Designing a minibinder against LolA

The binder covers a broad stretch of beta sheet, with neighbouring helices and loops, on the outer membrane lipoprotein carrier protein LolA from Ahniella. All structures here are computed, and every verdict on binding comes from prediction, not measurement.

Target sequence: MISGKRLVLILLALSLEWPSGAASATTIESLVAGLKREPPVHEPFAEFRFSRFTKKPAQSRGELQYLGPTHLVRAVQTPRPEQSTIANGMITIERPGQSKRQYALKRVPALAALLDSVTGLLGGDLARLQAGFAIESSDLESGFRLSLIPKQAAMQKRLSRIDVLGQGPHVHCLAFVEPDHEQSLLVLGDRVATLPADVTTVDALTQFCQKP

Starting binder, 93 residues: SKKEEYEKLRERLEEVAIARAGFFVVNLAELKEGFKSFYESLVELMESAESEEEKEKAEELKELLKEIYEYYKEYYGEEGLKDIEGIMEELLE

Structure prediction before any mutation:
């Protein structure tokens, strides 16, 4: 009469593992520098504008063109073709069947600062971003989030923060969060083609932005 | 002066037109209040226009307001701007 006990007690060793996603200040510097794109850059975009006054977000789709630190094109294809060009301190707006409109960028300082943030990100220019924003990093299960907090009062009236969601050297999305908690999300790159057809919430779109 | 009033309204309209280039659009609540203000200002200028020059300036501002309104109506959908649709279409049609 033989009873065999094969109970192996594995003692769990205490491990002093660092928290997942711990980052240093040099990591933020390296992260922003790694986002640098060499112009010309052509990226598909989809923009979603959420408002409490609409059942579904407003959408536009087209192509973003980063042609240099002071040269950006927003070429909207849907819902109606329109091109906005920022170059030489000017904004040119062209819509088929309408006269071209041209304006000095300096007339809207908050817009100028916002465009500096977009070109600063695509140019990998941390100093340019820090001139206008305090930069915070938040932990994500995968990828990164950078929060750009405006320093200037004129910008603060329009924008509480920009959240940059991405992974590795790639920006997936920008979220523009306003003081009244309304927001727009800009989706960039080839992932635009895989957007679900029925995105209706900020949370669903944010989850999409965080995917690898 | 009237000249200053035309220039002030043009500047306000152009700021709203420019904002669409920024990858997000003007806040919808602020935009609706802005359109009500633009309507009131433009009607006042059109009713007080006496010279041919003043009438031409008022028509230029009306065309600019129409372009801006049509853009944002399409962007936010008719649902988003429905509560000001009546006054805007009466003025601009």
């Amino acid at each position: 009469m033989i009873s065999g006990k094969r109970l192996v007690l594995i003692l769990l060793a205490l491990s002093l593992e660092w928290p997942s996603g711990a980052a240093s200040a040099t990591t933020i510097e390296s992260l922003v520098a790694g986002l640098k794109r060499e112009p010309p850059v052509h990226e598909p975009f989809a923009e979603f504008r959420f408002s409490r006054f609409t059942k579904k977000p407003a959408q536009s789709r087209g192509e973003l063109q980063y042609l240099g630190p002071t040269h950006l094109v927003r070429a909207v294809q849907t819902p109606r073709p329109e091109q906005s060009t920022i170059a030489n301190g000017m904004i040119t707006i062209e819509r088929p069947g309408q006269s071209k409109r041209q304006y000095a960028l300096k007339r809207v300082p908050a817009l100028a600062a916002l465009l500096d943030s977009v070109t600063g990100l695509l140019g990998g220019d941390l100093a340019r971003l820090q001139a206008g924003f305090a930069i915070e990093s938040s932990d994500l299960e995968s990828g990164f989030r950078l929060s750009l907090i405006p320093k200037q009062a004129a910008m603060q009236k329009r924008l509480s923060r920009i959240d940059v969601l991405g992974q590795g050297p790639h920006v997936h999305c920008l979220a523009f969060v306003e003081p009244d908690h309304e927001q727009s999300l800009l989706v960039l790159g080839d992932r635009v083609a895989t957007l679900p057809a029925d995105v209706t919430t900020v949370d669903a779109l944010t989850q999409f932005c965080q995917k690898p | 002066s009237k000249k200053e009033e035309y220039e002030k309204l043009r500047e306000r309209l152009e700021e709203v037109a420019i904002a669409r280039a920024g990858f997000f659009v003007v806040n919808l609540a602020e935009l609706k209040e802005g359109f009500k203000s633009f309507y009131e200002s433009l009607v006042e200028l059109m009713e007080s226009a006496e010279s041919e020059e003043e009438k031409e300036k008022a028509e230029e501002l009306k065309e600019l307001l129409k372009e801006i309104y049509e853009y944002y109506k399409e962007y936010y959908g008719e649902e988003g701007l429905k509560d000001i649709e009546g006054i805007m279409e009466e003025l601009l049609e």

Each variant is made from, and compared with, the best design so far, called the reference.

1. How do A21H, E67K, Y71F and E79Q fare together? They score far below the reference, with no reliable pose. Binder Ala21 sits close to target Ser84, Ile86 and Ile91, where histidine may not fit. E67K also reverses a charge that pairs with target Arg101.

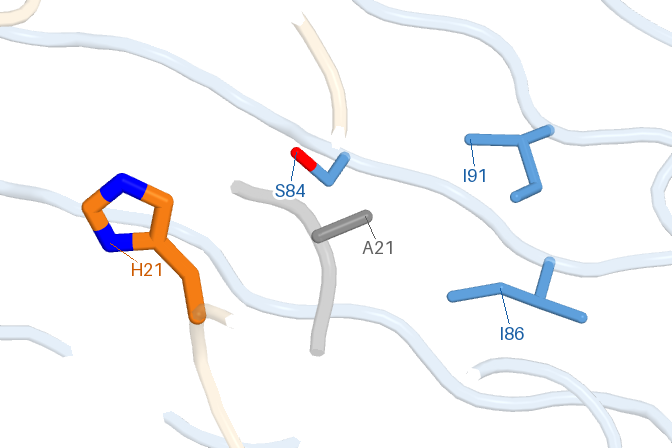
A21H, laid onto the reference pose, with the old side chain gray, the new one orange and target Ser84, Ile86 and Ile91 blue. These views use one predicted model apiece and draw its polar contacts as dashes; some don't hold up in repeat predictions, and the text doesn't count them.

2. What follows from E11I, I18Y, R20Q and F24E? The variant scores far below the reference and cannot be placed with confidence. Possible causes are the loss of binder Arg20's salt bridge to target Glu82, and a charge where binder Phe24 meets the nonpolar target residues Leu114 and Phe176.

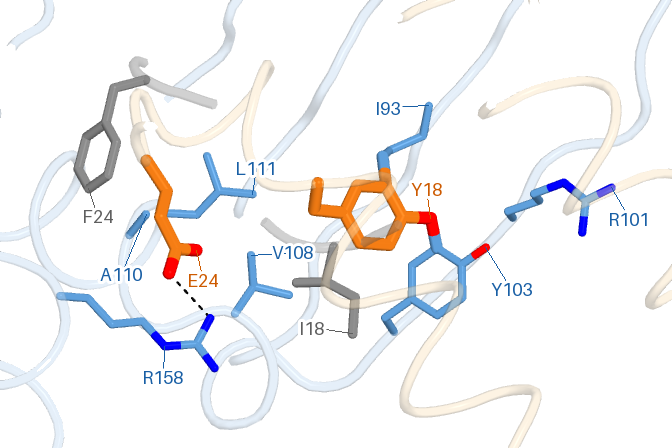
I18Y and F24E, with target Tyr103, Val108, Leu111 and Arg158.

3. Where do F23G, Y75A and G80N leave the design? It scores below the reference. Glycine gives up binder Phe23's packing against target Leu64, Leu72, Leu115 and Leu186, while alanine loses binder Tyr75's hydrogen bond to target Glu47. The new asparagine meets target Thr54, apparently without making up the difference.

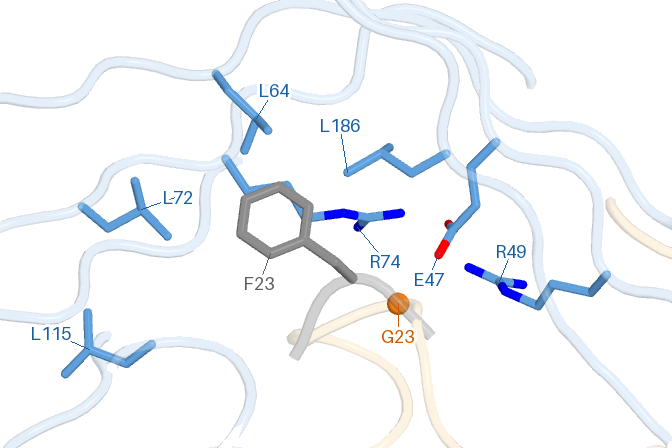
F23G, with target Leu64, Leu72, Arg74, Leu115 and Leu186.

4. What is the effect of N27G with E79W? This pair scores below the reference. Binder Asn27 hydrogen bonds to target Glu178, Asp180 and Glu182, and glycine has no side chain to offer this acidic cluster. The tryptophan finds no lasting partner to replace the old contact with target Lys55.

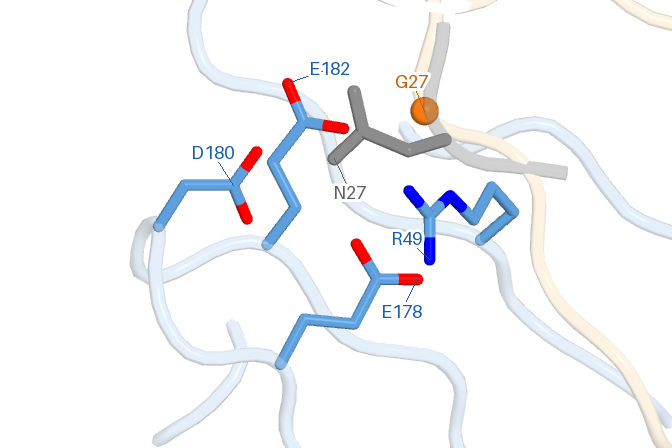
N27G, with target Arg49, Glu178, Asp180 and Glu182.

5. How do R20Y, E74K and Y75K compare? They score below the reference, in a different pose. Binder Lys75 forms salt bridges with target Glu178, Asp180 and Glu182, but those from binder positions 20 and 74 to target Glu82, Arg80 and Arg95 disappear. The new charge pairs seem a poor trade.

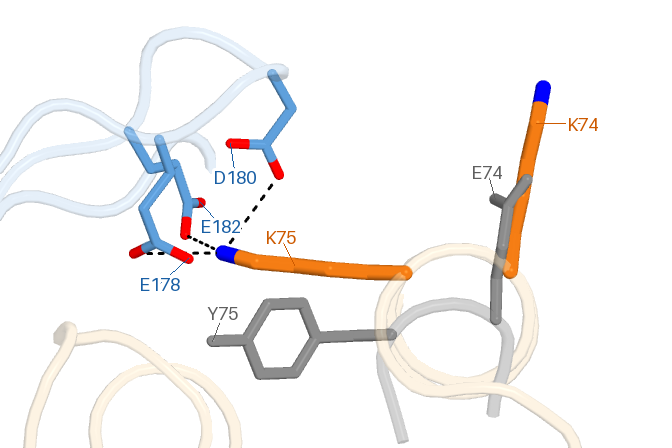
Y75K and E74K, with the old binder laid onto the new pose beside target Glu178, Asp180 and Glu182.

6. What happens with F24K and N27Y? The design scores far below the reference, and its placement is uncertain. Lysine brings charge to a hydrophobic contact, while tyrosine may be too bulky to reproduce binder Asn27's hydrogen bonds.

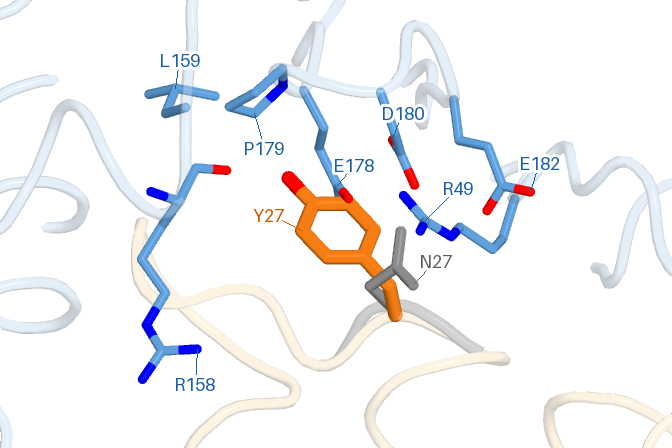
N27Y, laid onto the reference pose, with target Glu178, Asp180 and Glu182.

7. What do F24L, V25P, V26L and E79D do? Together they score above the reference, and all are carried forward. Binder Leu24 trades the old contacts with target Leu114 and Phe176 for Arg158, Leu159 and Glu178. Backbone hydrogen bonds now link it to target Arg158, and binder Pro25 to target Arg49. Proline may steady the loop, although no edit is tested alone.

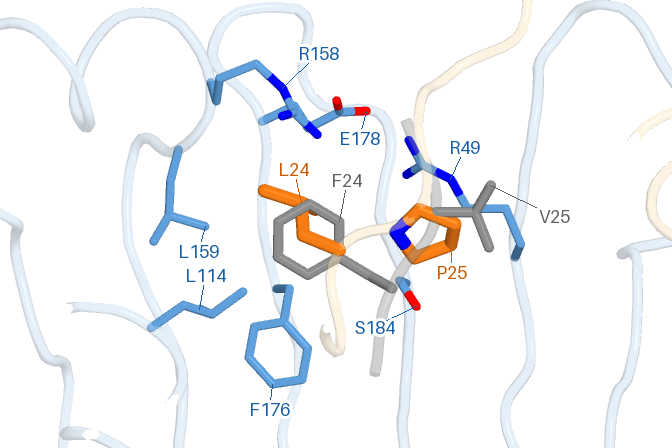
F24L and V25P, with target Arg49, Leu114, Arg158 and Phe176.

8. Where does A29K with G80N land? It scores above the reference, so both edits stay. The contacts explain little: both new side chains only graze target Phe53, and binder Asn80 also brushes target Thr54. Elsewhere, contacts are both gained and lost.

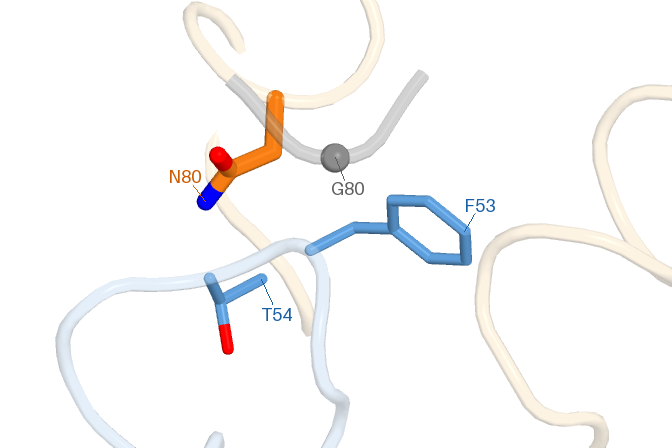
G80N, with target Phe53 and Thr54.

9. What comes of R10E, R20Y and E74D? This variant scores far below the reference and has no dependable pose. R10E removes a positive charge near target Arg107, which might be expected to help, but tyrosine cannot replace binder Arg20's salt bridge to target Glu82.

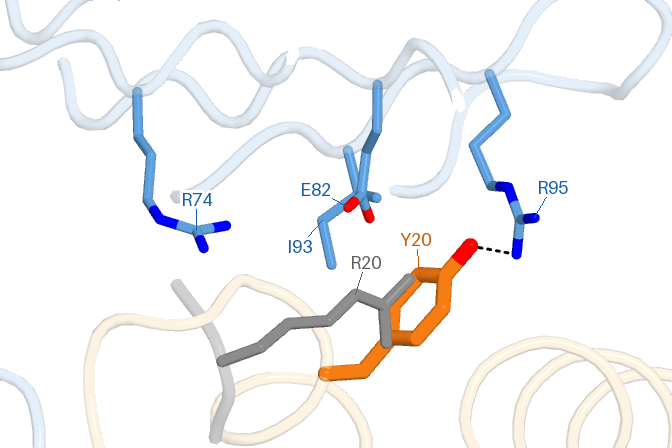
R20Y, with target Arg74, Glu82, Ile93 and Arg95.

10. How does the design respond to E14R, Y75R and Y76F? It scores far below the reference, with no trustworthy placement. Binder Tyr75 and Tyr76 lie against target Arg49 and Ala58, and binder Glu14 is near target Arg107. Both new arginines may therefore meet repulsion.

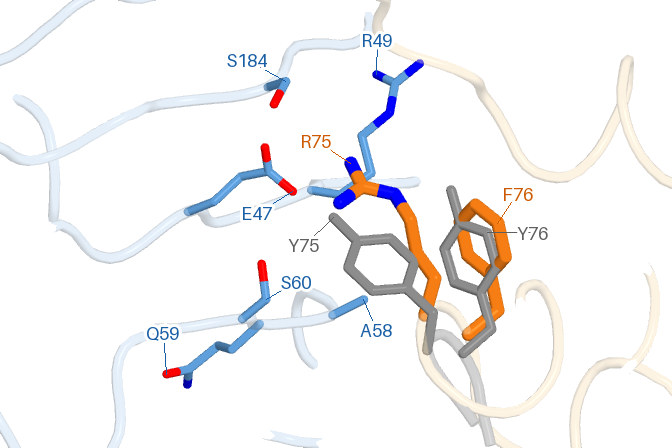
Y75R and Y76F, laid onto the reference pose, with target Glu47, Arg49 and Ala58.

11. What about A21E, P25Q, Y76T and N80D? The set scores far below the reference, leaving the pose unresolved. Glutamate may force a charge against target Ile91, while replacing binder Pro25 and Tyr76 probably disrupts packing around target Arg49.

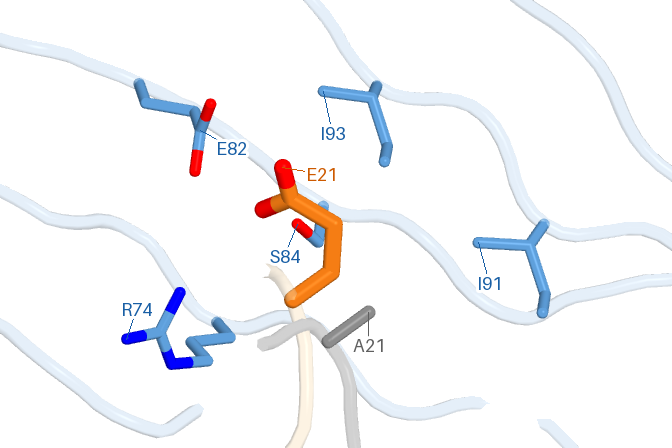
A21E, laid onto the reference pose, with target Glu82, Ser84, Ile91 and Ile93.

12. How do F23G and Y75A fare in the current reference? They score about level with it and are not kept. Both rings' packing is lost, but the pose shifts, bringing binder Glu15 against target Val108 and binder Ile18 against target Arg107. These gains may compensate. The contrast with variant 3 suggests that an edit's cost depends on the surrounding sequence.

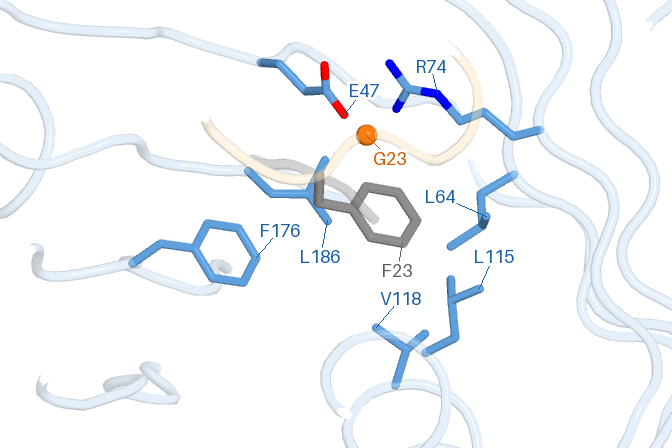
F23G, with target Leu64, Arg74, Val118, Phe176 and Leu186.

13. What results from R10F, R20D, L64E and E67S? The variant scores far below the reference, and no convincing pose emerges. Aspartate at binder position 20 would face target Glu82, plausibly turning attraction into repulsion. Binder Leu64 and Glu67, both partners of target Arg101, are replaced as well.

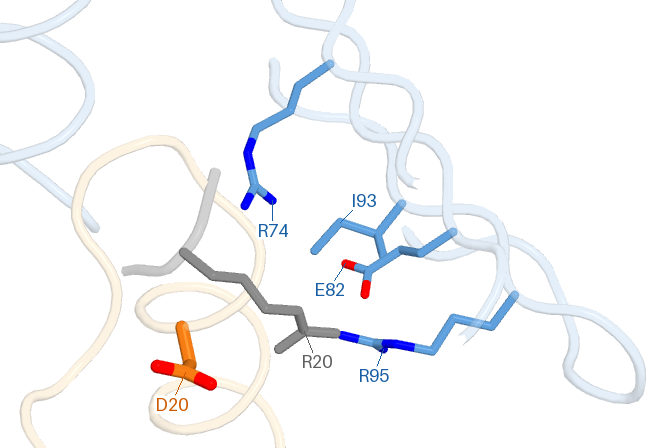
R20D, with target Arg74, Glu82, Ile93 and Arg95.

14. Where do R20Q, F23L, N27H and Y75H stand? They score far below the reference. The salt bridge to target Glu82 goes, as do hydrogen bonds to target Glu47, Glu178 and Asp180. Binder Leu23 still rests on target Val118 and Leu186, so the polar losses look the likelier cause.

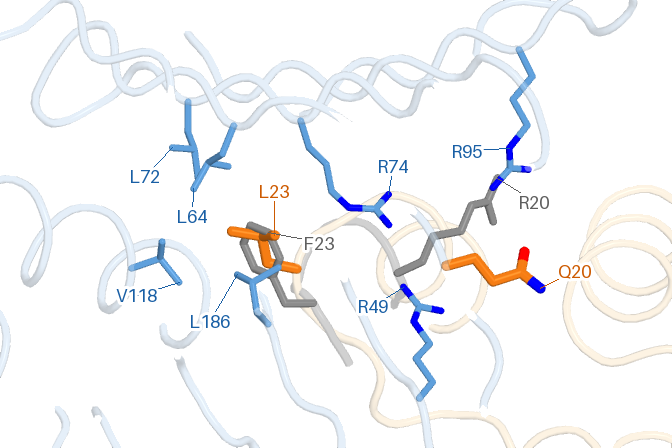
F23L and R20Q, with target Arg49, Arg74, Val118 and Leu186.

15. What is the outcome of F23G, E70L and E74D? The variant scores above the reference and takes its place. Binder Leu70 gains a backbone hydrogen bond to target Arg80, and binder Asp74 keeps the salt bridge to that residue while losing the one to target Arg95. As in variant 12, the binder's first helix gains packing against target Arg107 and Val108. Removing the ring may let it settle there, but the credit cannot be divided among the edits.

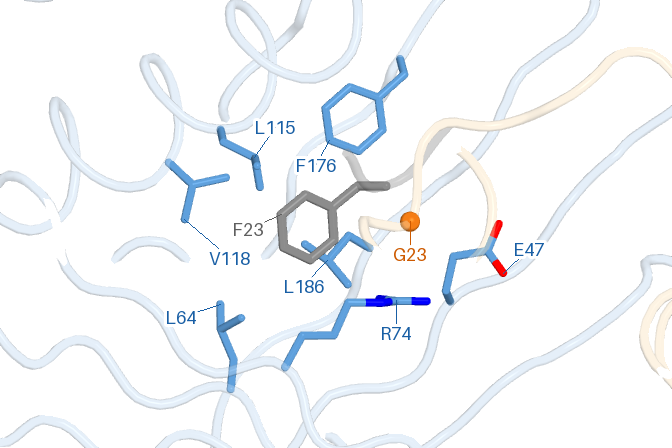
F23G, with target Leu64, Arg74, Val118, Phe176 and Leu186.

16. How do L26K, N27H, L28G and Y76W turn out? They score far below the reference. Binder Trp76 keeps the tyrosine's packing partners and adds target Ser51, but binder His27 loses the hydrogen bond to target Asp180. Binder Pro25's packing on target Arg49 and binder Leu70's bond to target Arg80 also go, suggesting a wider disturbance.

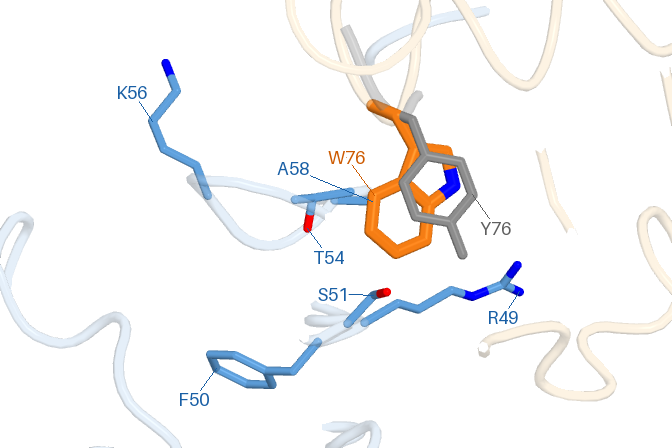
Y76W, with target Arg49, Ser51, Thr54 and Ala58.

The best design overall is variant 15, which scores far above the start and has a confidently predicted interface. It carries F23G, F24L, V25P, V26L, A29K, E70L, E74D, E79D and G80N.

Final sequence: SKKEEYEKLRERLEEVAIARAGGLPLNLKELKEGFKSFYESLVELMESAESEEEKEKAEELKELLKEIYLYYKDYYGEDNLKDIEGIMEELLE

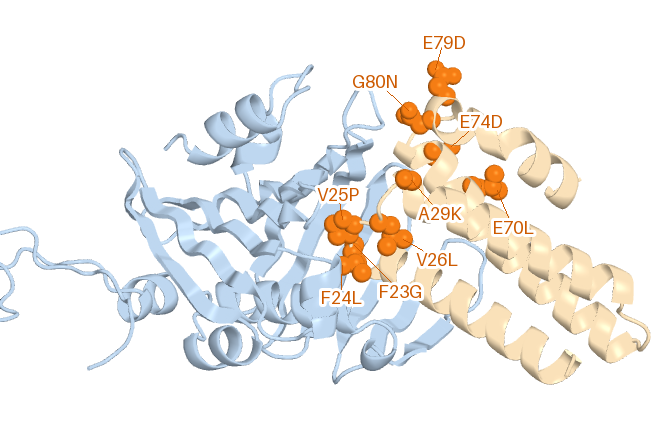
The final complex, with the target pale blue, the binder pale orange and side chains that differ from the start as orange spheres.

The predictions favor a binder that pairs with LolA's charged residues while packing against the surface between them. Because edits come in groups, each preference is an inference. On the binder's first helix, they favor Glu14 beside target Arg107, hydrophobic Ile18 against target Tyr103 and Val108, positive Arg20 opposite target Glu82, and small Ala21 against the sheet.

In the binder's loop, they favor nonpolar Leu24, which ends up against target Ala110 and Leu111, Pro25 against target Arg49, and the compact amide of Asn27 at target Asp180. With this loop, position 23 can do without a ring. On the binder's third helix, they favor an acid at position 74 for target Arg80, and tyrosines at 71, 75 and 76 spread over target Pro79, Arg49 and Ala58, although one variant loses Tyr75 at no net cost.

The clearest thing to avoid is replacing binder Arg20 or Asn27, since every variant that does so scores below its reference. The predictions also disfavor bulk at binder position 21, charge at 24, positive charge at 75 and replacement of Tyr76.